# Mutating a nanobody against a dinitrogenase iron-molybdenum cofactor biosynthesis domain

The target is a dinitrogenase iron-molybdenum cofactor biosynthesis domain-containing protein from Campylobacterota.

Target sequence: MKIIITSDGEWMNSKFCPHFEECKYIILYDTKTKEYSSMKSPAYQTKDKNKLISFLKAIFMKNIITGKDIDDKYFKIYIPQKKEATIEEVLIEFLESLNI

Starting nanobody, numbered sequentially along the chain: EVQLQESGGGLVQAGGSLRLSCAASGRTSSSSALGWFRQAPGKEREFVAEIQLRLGATYYADSVKGRFTISRDNAKNTVYLQMNSLKPEDTAVYYCAARGSGSDEPDYWGQGTQVTVSS

This is the structural model for those sequences.
């Protein structure tokens, strides 16, 4: 499973950004390989969520961890209980919710 | 206070392999990640690889992806960098680094170990 997380920074220990169109980075995590990568968010400069939505659809990313629903049926949104957290912490919370 | 000790550097021919080790000691529980950076003569220090201590998630610089593998031994507080298919461009001082939760920069650095790849 591939998961996108909205982030203030490019590392797993960076702060989770709950604001979809305001995040500076997006982090991609692959549960099969346990590898991650990061890139600057396409929405960051303009704060245009449609740029990020279009990009994520173009790369077939459906599972998103962010702070609120983005009202698009293509995506499966997970909203962390603890928003004052690192990328690793919100990711662990999500993964645990699937195994319970 | 995390203390990091690198070992395993040396001289190797192009196409060869080397394994670096980093032993971590002190208050290692405050660190969220261990990783490797390198600095070639006259260049800026650059990221190589990182592993998360809880999740085990790994991240690699594009220049080393597919050739280098980061791993850890939980019992020994030790992180390894397996370097395969080495190139002269990999010649650098390799630094182990520890990153705390919420930090964009490493908090602790090792002394460095020299890796030299001859053509």
């Amino acid at each position: 499973m591939k998961i996108i997380i909205t982030s203030d920074g490019e590392w797993m220990n960076s702060k989770f950004c709950p604001h979809f169109e305001e995040c500076k980075y997006i982090i991609l995590y692959d549960t099969k390989t346990k590898e991650y990568s990061s890139m600057k968010s396409p929405a960051y400069q303009t704060k245009d969520k449609n740029k990020l939505i279009s990009f994520l659809k173009a790369i077939f990313m459906k599972n998103i961890i962010t702070g609120k629903d983005i009202d698009d049926k293509y995506f499966k949104i997970y909203i962390p209980q603890k928003k004052e957290a690192t990328i690793e912490e919100v990711l662990i919370e999500f993964l645990e919710s699937l195994n319970i | 206070e995390v203390q990091l000790q690198e070992s395993g550097g040396g001289l190797v021919q192009a196409g060869g392999s080397l394994r670096l080790s980093c032993a971590a000691s002190g208050r290692t529980s405050s660190s969220s990640a261990l990783g490797w950076f390198r600095q070639a003569p006259g260049k800026e220090r650059e990221f190589v690889a990182e592993i998360q201590l809880r999740l085990g998630a790994t991240y690699y610089a594009d220049s080393v992806k597919g050739r280098f593998t980061i791993s850890r031994d939980n019992a020994k507080n030790t992180v390894y960098l397996q370097m395969n298919s080495l190139k002269p461009e990999d010649t650098a001082v390799y630094y182990c680094a520890a990153r705390g939760s919420g930090s964009d920069e490493p908090d602790y650095w090792g002394q460095g170990t020299q890796v030299t790849v001859s053509s």

All structures and effects described here were computed, and none was measured.

## 1. Gln52 to Phe

Mutating Gln52 to Phe in CDR2 gave a predicted gain in complex formation. The glutamine had rested on target Met12 alone, whereas the ring also reached Asn13 and Tyr36, suggesting that a flat, hydrophobic side chain filled this spot better.

Nearby, binder Arg54 gained contacts with target Glu88 and a salt bridge to Glu89. Binder Glu50 lost its hydrogen bond to target Tyr36, and binder Leu55 left target Met12 and Tyr29. The variant became the running best.

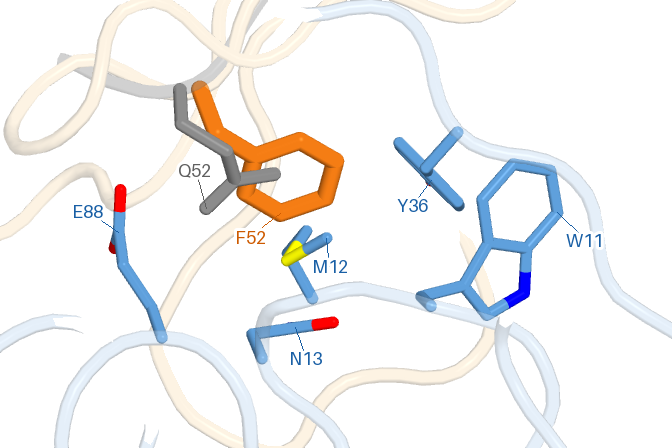
Gln52 to Phe beside target Met12, Asn13 and Tyr36, with the old side chain gray, the new one orange and target residues blue. Throughout, dashed lines are the polar contacts of just the one model drawn; the description keeps to bonds found in a majority of the models.

## 2. Ser103 to Arg

For Ser103 to Arg in CDR3, predicted binding moved neither up nor down. Both residues hydrogen-bonded to target Asn13 through their backbone, and the longer side chain found no new partner. The mutation was not kept.

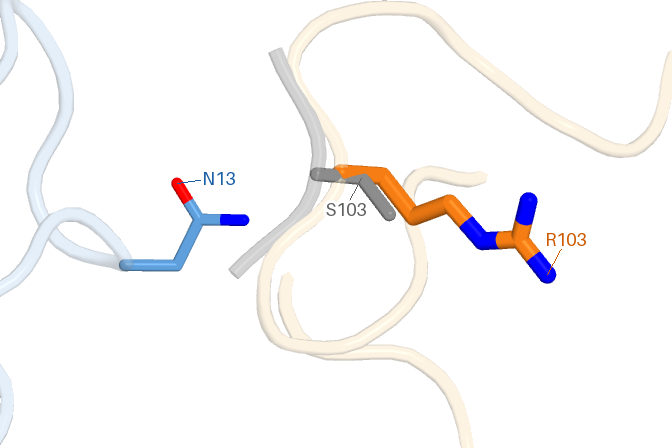
Ser103 to Arg beside target Asn13.

## 3. Arg54 to Leu and Asp104 to Ser

With Arg54 to Leu in CDR2 and Asp104 to Ser in CDR3, affinity was predicted to stay level with the running best. Leucine gave up the salt bridge to target Glu89 but preserved the backbone hydrogen bond to Glu88 and the packing against Glu88 and Ile92. Position 104 only grazed target Trp11 either way, while binder Phe52 gained contact with that tryptophan. The salt bridge seemed dispensable here, though neither mutation was retained.

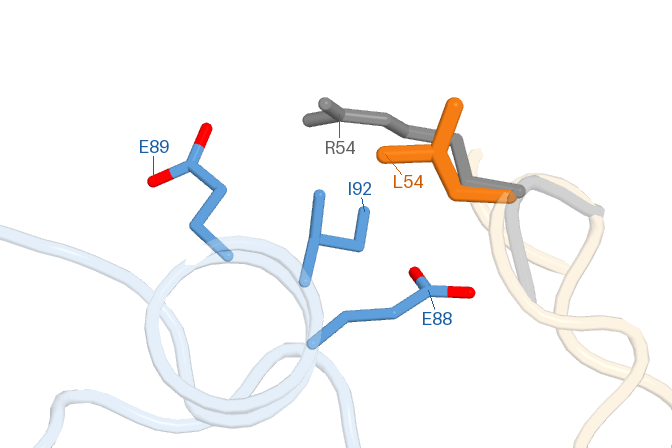
Arg54 to Leu beside target Glu88, Glu89 and Ile92.

## 4. Arg99 to Lys and Ser101 to Ala

The CDR3 variant with Arg99 to Lys and Ser101 to Ala roughly matched the running best in the predictions. Arginine had lain against target Trp11 and Asn13, which lysine only brushed. Alanine lost the serine's faint contact with target Thr86, and binder Gly100 lost its backbone hydrogen bond to target Asn13. The thinner contacts did not explain the unchanged result, and the pair was set aside.

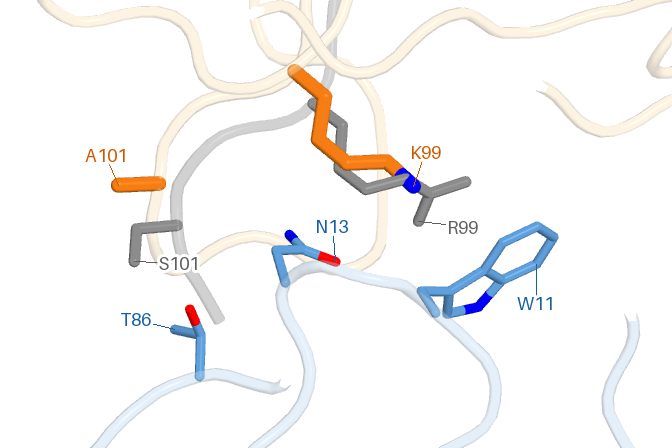
Arg99 to Lys and Ser101 to Ala near target Trp11, Asn13 and Thr86.

## 5. Glu50 to Asp and Gly102 to Ser

Glu50 to Asp in CDR2 with Gly102 to Ser in CDR3 was predicted to be neutral for binding. The shorter acid settled against target Trp11, which glutamate had only skimmed, and hydrogen-bonded to Tyr36. Serine, however, lost the glycine's backbone hydrogen bond with target Asn13, and binder Arg99 also stopped packing there. Gains and losses may have cancelled, and the running best stood.

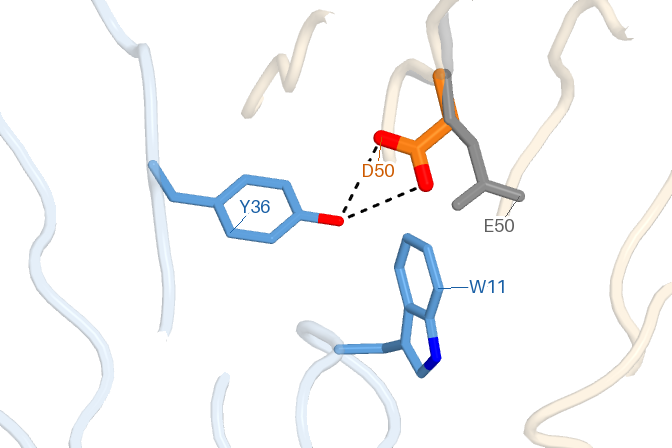
Glu50 to Asp beside target Trp11 and Tyr36.

## 6. Arg54 to Leu and Thr58 to Trp

Combining Arg54 to Leu with Thr58 to Trp in CDR2 brought a predicted loss in complex formation. Leucine again gave up the salt bridge to target Glu89. Tryptophan kept the threonine's backbone hydrogen bonds with the target strand at Lys34 and Tyr36, added a bond to the Thr33 backbone, and covered Thr33, Lys34 and Glu35.

Binder Phe52 and Lys65 also gained contacts, but binder Tyr59 came off target Trp11 and binder Tyr60 came off target Glu35. The bulky ring may have displaced its neighbors, although it was not tested alone. The variant was dropped.

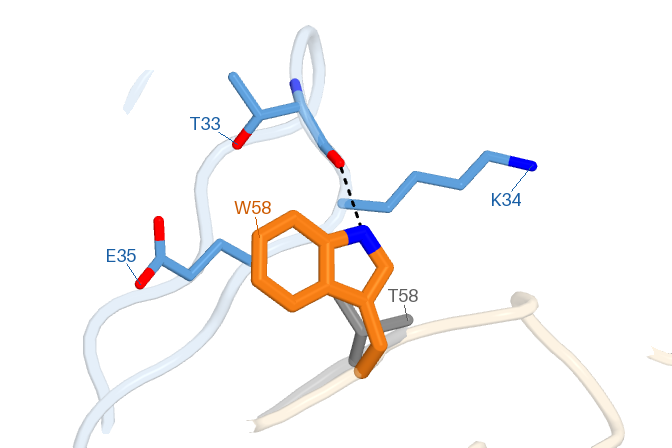
Thr58 to Trp beside target Thr33, Lys34 and Glu35.

## 7. Arg54 to Lys and Leu55 to Glu

Arg54 to Lys with Leu55 to Glu in CDR2 sent predicted binding sharply downward. The variant could not be placed reliably on the target, so its contacts were unknown. Arg54 had engaged target Glu88, Glu89 and Ile92, and Leu55 had nestled against Glu88, Leu91 and Ile92 on the same helix. Putting a carboxylate among hydrophobic residues and beside another acid was a plausible cause, but the lysine could not be excluded. Both were discarded.

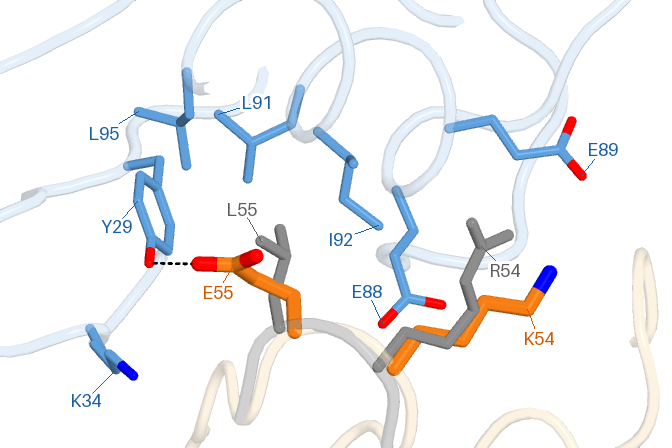
Arg54 to Lys and Leu55 to Glu near target Glu88, Glu89, Leu91 and Ile92.

## 8. Tyr59 to Trp and Ser101 to Arg

With Tyr59 to Trp in CDR2 and Ser101 to Arg in CDR3, predicted affinity sank below the running best. Tryptophan kept the tyrosine's contacts with target Trp11 and Tyr36 but lost Ser37. Arginine reached well beyond the serine, packing against target Thr86 and forming a salt bridge with Glu89. Those additions looked helpful, so the larger ring at 59 may have been the burden, though the pair could not settle this. Neither was kept.

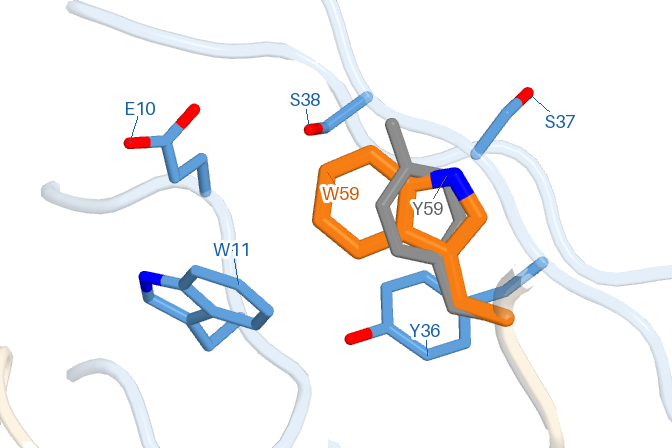
Tyr59 to Trp beside target Trp11, Tyr36 and Ser37.

## 9. Gly56 to Phe and Ser101 to Gly

The variant with Gly56 to Phe in CDR2 and Ser101 to Gly in CDR3 underperformed the running best in the predictions and was dropped. Phenylalanine only brushed target Lys34, as glycine had, and position 101 lost a faint contact with target Thr86. These small differences explained little. Removing one glycine and adding another may have altered the shapes the loops preferred.

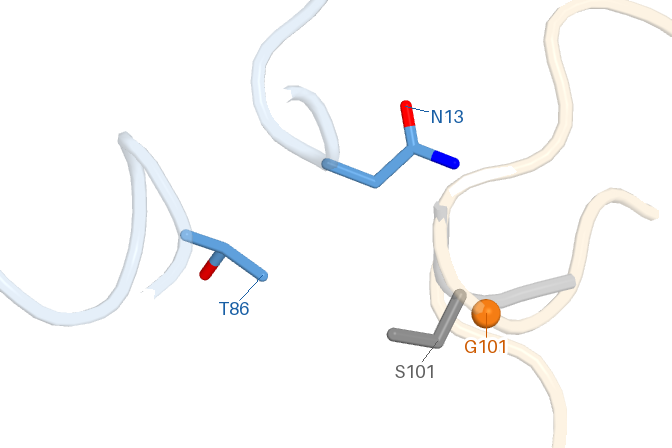
Ser101 to Gly near target Asn13 and Thr86.

## 10. Phe52 to Leu

Phe52 to Leu was predicted to be unfavorable for binding. Leucine held on to target Met12 and Tyr36 but exchanged Asn13 for Glu88. Binder Glu50 gained contacts with target Trp11 and Tyr36, while binder Arg54 lost its hydrogen bond to target Glu88 and its salt bridge to Glu89, and binder Ala57 left target Met12. Hydrophobicity alone apparently could not replace the ring's shape, so Phe52 stayed.

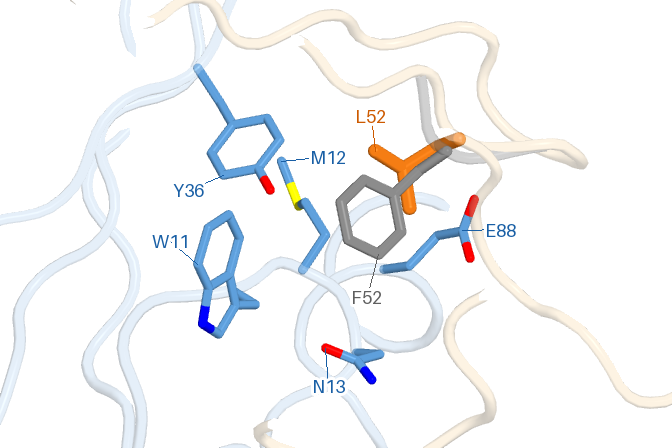
Phe52 to Leu among target Met12, Asn13, Tyr36 and Glu88.

## 11. Phe52 to Leu and Thr58 to Ile

Pairing Phe52 to Leu with Thr58 to Ile led to a predicted loss in complex formation. Leucine again traded target Asn13 for Glu88, and isoleucine merely preserved the backbone bonds with target Lys34 and Tyr36. Binder Glu50 and Leu55 each gained a contact, while Arg54 and Ala57 each lost one. Since Leu52 had fared worse alone, it could account for this result, with no rescue from isoleucine. The running best was unchanged.

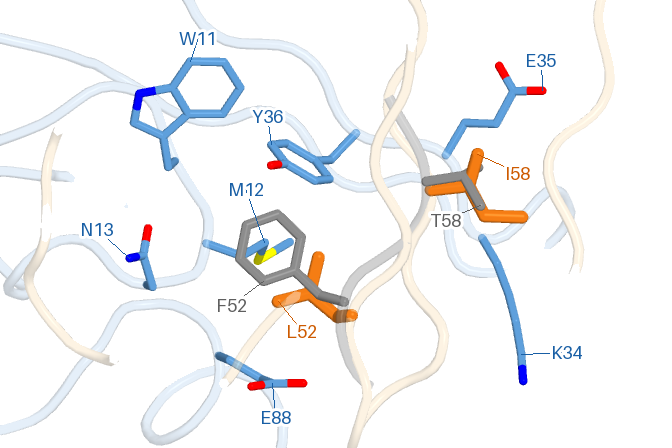
Phe52 to Leu and Thr58 to Ile near target Met12, Asn13, Lys34, Tyr36 and Glu88.

## 12. Asp104 to Ile

Asp104 to Ile in CDR3 shifted predicted binding in neither direction. Aspartate had only grazed target Trp11, and isoleucine made no lasting contact, although binder Arg99 slipped off target Asn13. As with the earlier serine, the side chain here seemed to matter little. Asp104 remained.

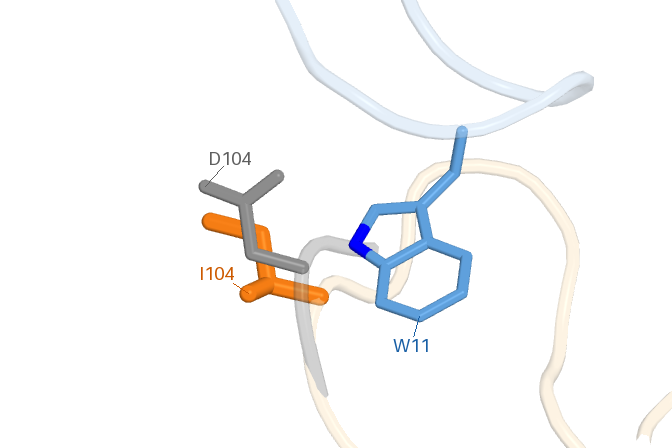
Asp104 to Ile near target Trp11.

## 13. Arg54 to Leu and Gly100 to Lys

With Arg54 to Leu in CDR2 and Gly100 to Lys in CDR3, affinity was predicted to fall below the running best. As in trial 3, the salt bridge to target Glu89 disappeared and binder Phe52 gained contact with target Trp11. Lysine kept the glycine's backbone hydrogen bond to target Asn13 and added nothing. Leu54 had been tolerated once, which hinted that the loop preferred glycine at 100, but the contacts showed no clear cause. The pair was not kept.

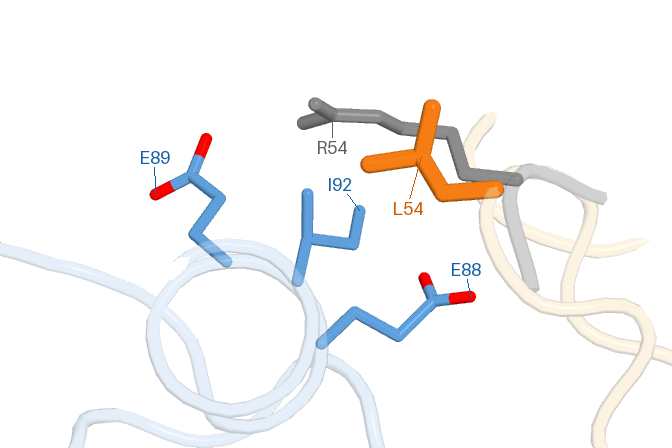
Arg54 to Leu beside target Glu88, Glu89 and Ile92.

## 14. Thr58 to Leu and Gly102 to Tyr

The variant with Thr58 to Leu in CDR2 and Gly102 to Tyr in CDR3 outperformed the running best in the predictions. Leucine retained the backbone bonds with target Lys34 and Tyr36 and added packing against Glu35. Tyrosine retained the backbone bond with target Asn13 and spread its ring over Ser14, Lys15 and Thr86.

Each mutation thus covered more surface while preserving a backbone anchor, which may explain the gain, though their shares were unknown. This variant became the running best.

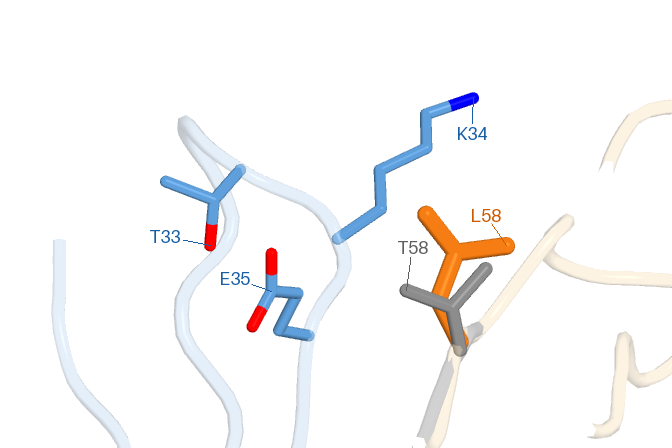
Thr58 to Leu beside target Thr33, Lys34 and Glu35.

## 15. Ala57 to Met

Ala57 to Met in CDR2 was predicted to be strongly unfavorable for binding, and no reliable bound arrangement emerged. The alanine's methyl group had sat against target Met12 and Tyr29. A side chain that small in direct contact probably left no room for methionine, however well its hydrophobic character suited those neighbors. Ala57 was retained.

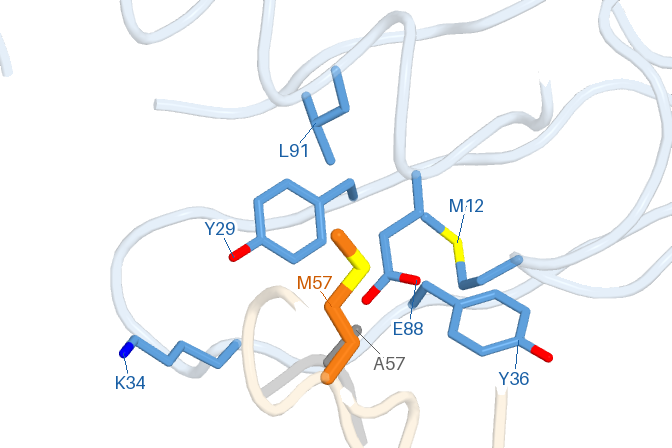
Ala57 to Met near target Met12, Tyr29 and Tyr36.

## 16. Ser32 to Asp and Ser101 to Lys

Ser32 to Asp in CDR1 with Ser101 to Lys in CDR3 produced a predicted gain in complex formation. Both serines had only brushed target Asn13. Aspartate now packed against it, though close to the like charge of target Glu88. Lysine lay along target Thr86 and formed a salt bridge with Glu89.

A long, positive side chain plausibly suited this acidic patch. However, arginine had made the same contacts in the weaker variant of trial 8, and neither mutation was isolated here. Both were carried forward.

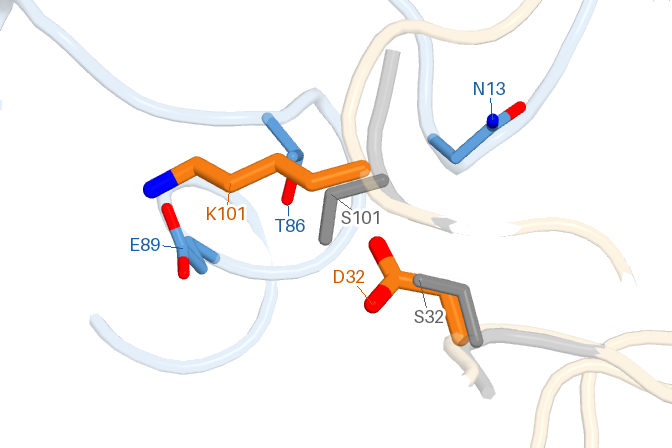
Ser32 to Asp and Ser101 to Lys near target Asn13, Thr86 and Glu89.

## 17. Tyr59 to Gly

Tyr59 to Gly in CDR2 moved predicted binding upward. Tyrosine had packed against target Trp11 and Tyr36, whereas glycine only skimmed Tyr36. Meanwhile, binder Asp104 gained a backbone hydrogen bond to target Trp11. Removing the ring may have let the nanobody settle more comfortably around that tryptophan, which would also fit the poorer result of the variant containing Trp59. Gly59 joined the running best.

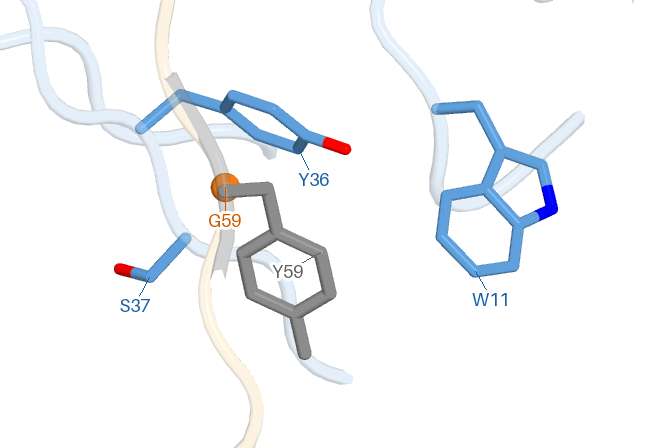
Tyr59 to Gly near target Trp11, Tyr36 and Ser37.

## 18. Phe52 to Trp

The Phe52 to Trp variant's predicted affinity dropped below the running best. Tryptophan touched the same target residues, Trp11, Met12, Asn13 and Tyr36, and added a hydrogen bond to Tyr36. However, binder Asp32 and Arg99 both lost their packing against target Asn13, with Asp32 also moving away from Glu88. The larger ring may have crowded a site that phenylalanine already filled, and it was not kept.

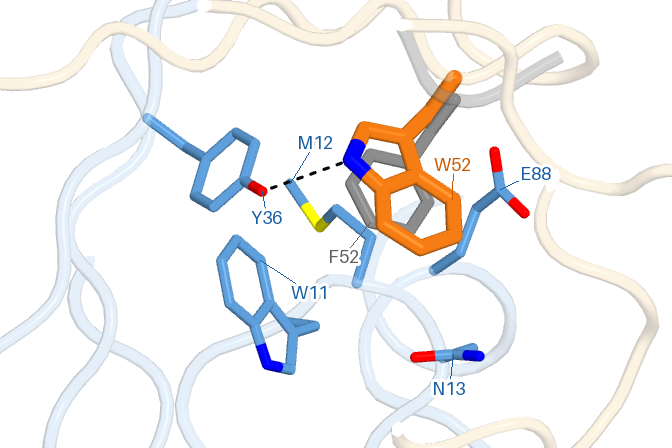
Phe52 to Trp among target Trp11, Met12, Asn13 and Tyr36.

## 19. Asp32 to Leu and Tyr102 to Gln

The variant with Asp32 to Leu in CDR1 and Tyr102 to Gln in CDR3 about matched the running best in the predictions. Both new residues only grazed target Asn13. Glutamine lost the tyrosine's backbone bond with that residue, its hydrogen bond to the target Ala85 backbone, and its packing over Ser14, Lys15, Ala85 and Thr86. Binder Arg99, Gly100 and Lys101 also lost contacts.

Removing the negative charge near target Glu88 may have compensated, but the contacts did not readily explain the level result. The running best stood.

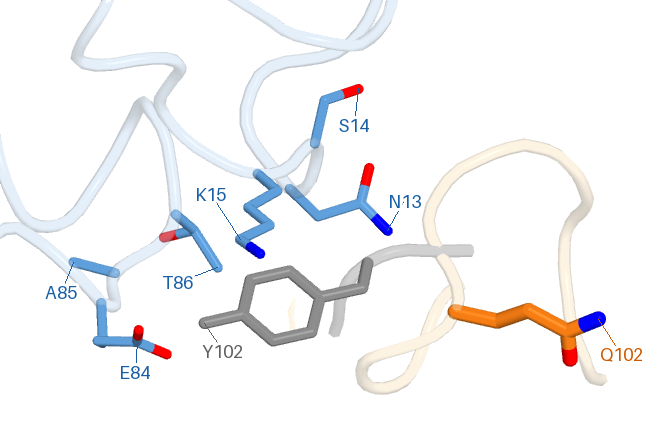
Tyr102 to Gln near target Asn13, Ser14, Lys15, Ala85 and Thr86.

## What the predictions favor for this target

The best design came from trial 17 and carried Ser32 to Asp, Gln52 to Phe, Thr58 to Leu, Tyr59 to Gly, Ser101 to Lys and Gly102 to Tyr. It was predicted to bind far better than the starting nanobody, with a confidently modelled interface.

Final sequence: EVQLQESGGGLVQAGGSLRLSCAASGRTSSSDALGWFRQAPGKEREFVAEIFLRLGALGYADSVKGRFTISRDNAKNTVYLQMNSLKPEDTAVYYCAARGKYSDEPDYWGQGTQVTVSS

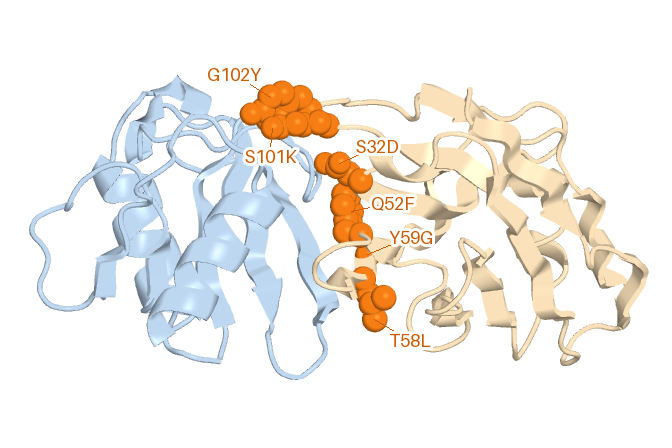
The final complex, with the target pale blue, the binder pale orange and side chains that differ from the start as orange spheres.

The predictions favored a close fit around target Trp11, Met12, Asn13 and Tyr36. The clearest preferences, each tested alone, were phenylalanine at binder position 52 over glutamine, leucine or tryptophan, alanine at 57 over methionine, and glycine at 59 over tyrosine. Framework Phe47 and CDR3 Arg99 also rested on target Trp11.

Binder Leu55 supplied hydrophobic packing against the target helix at Leu91 and Ile92, while Arg54 and Lys101 offered positive charge to target Glu89, although the Arg54 salt bridge seemed dispensable in one variant. Backbone hydrogen bonds tied binder position 58 to the target strand and CDR3 to target Asn13. Leucine at 58 and tyrosine at 102 were favored as a pair, though a variant lacking that tyrosine held level. Side chains at 103 and 104 appeared to matter little.

The predictions argued against extra bulk at 52 and 57 and, less certainly because other mutations came with them, against an acid at 55, tryptophan at 58 or 59, and replacing the glycines at 56 and 100.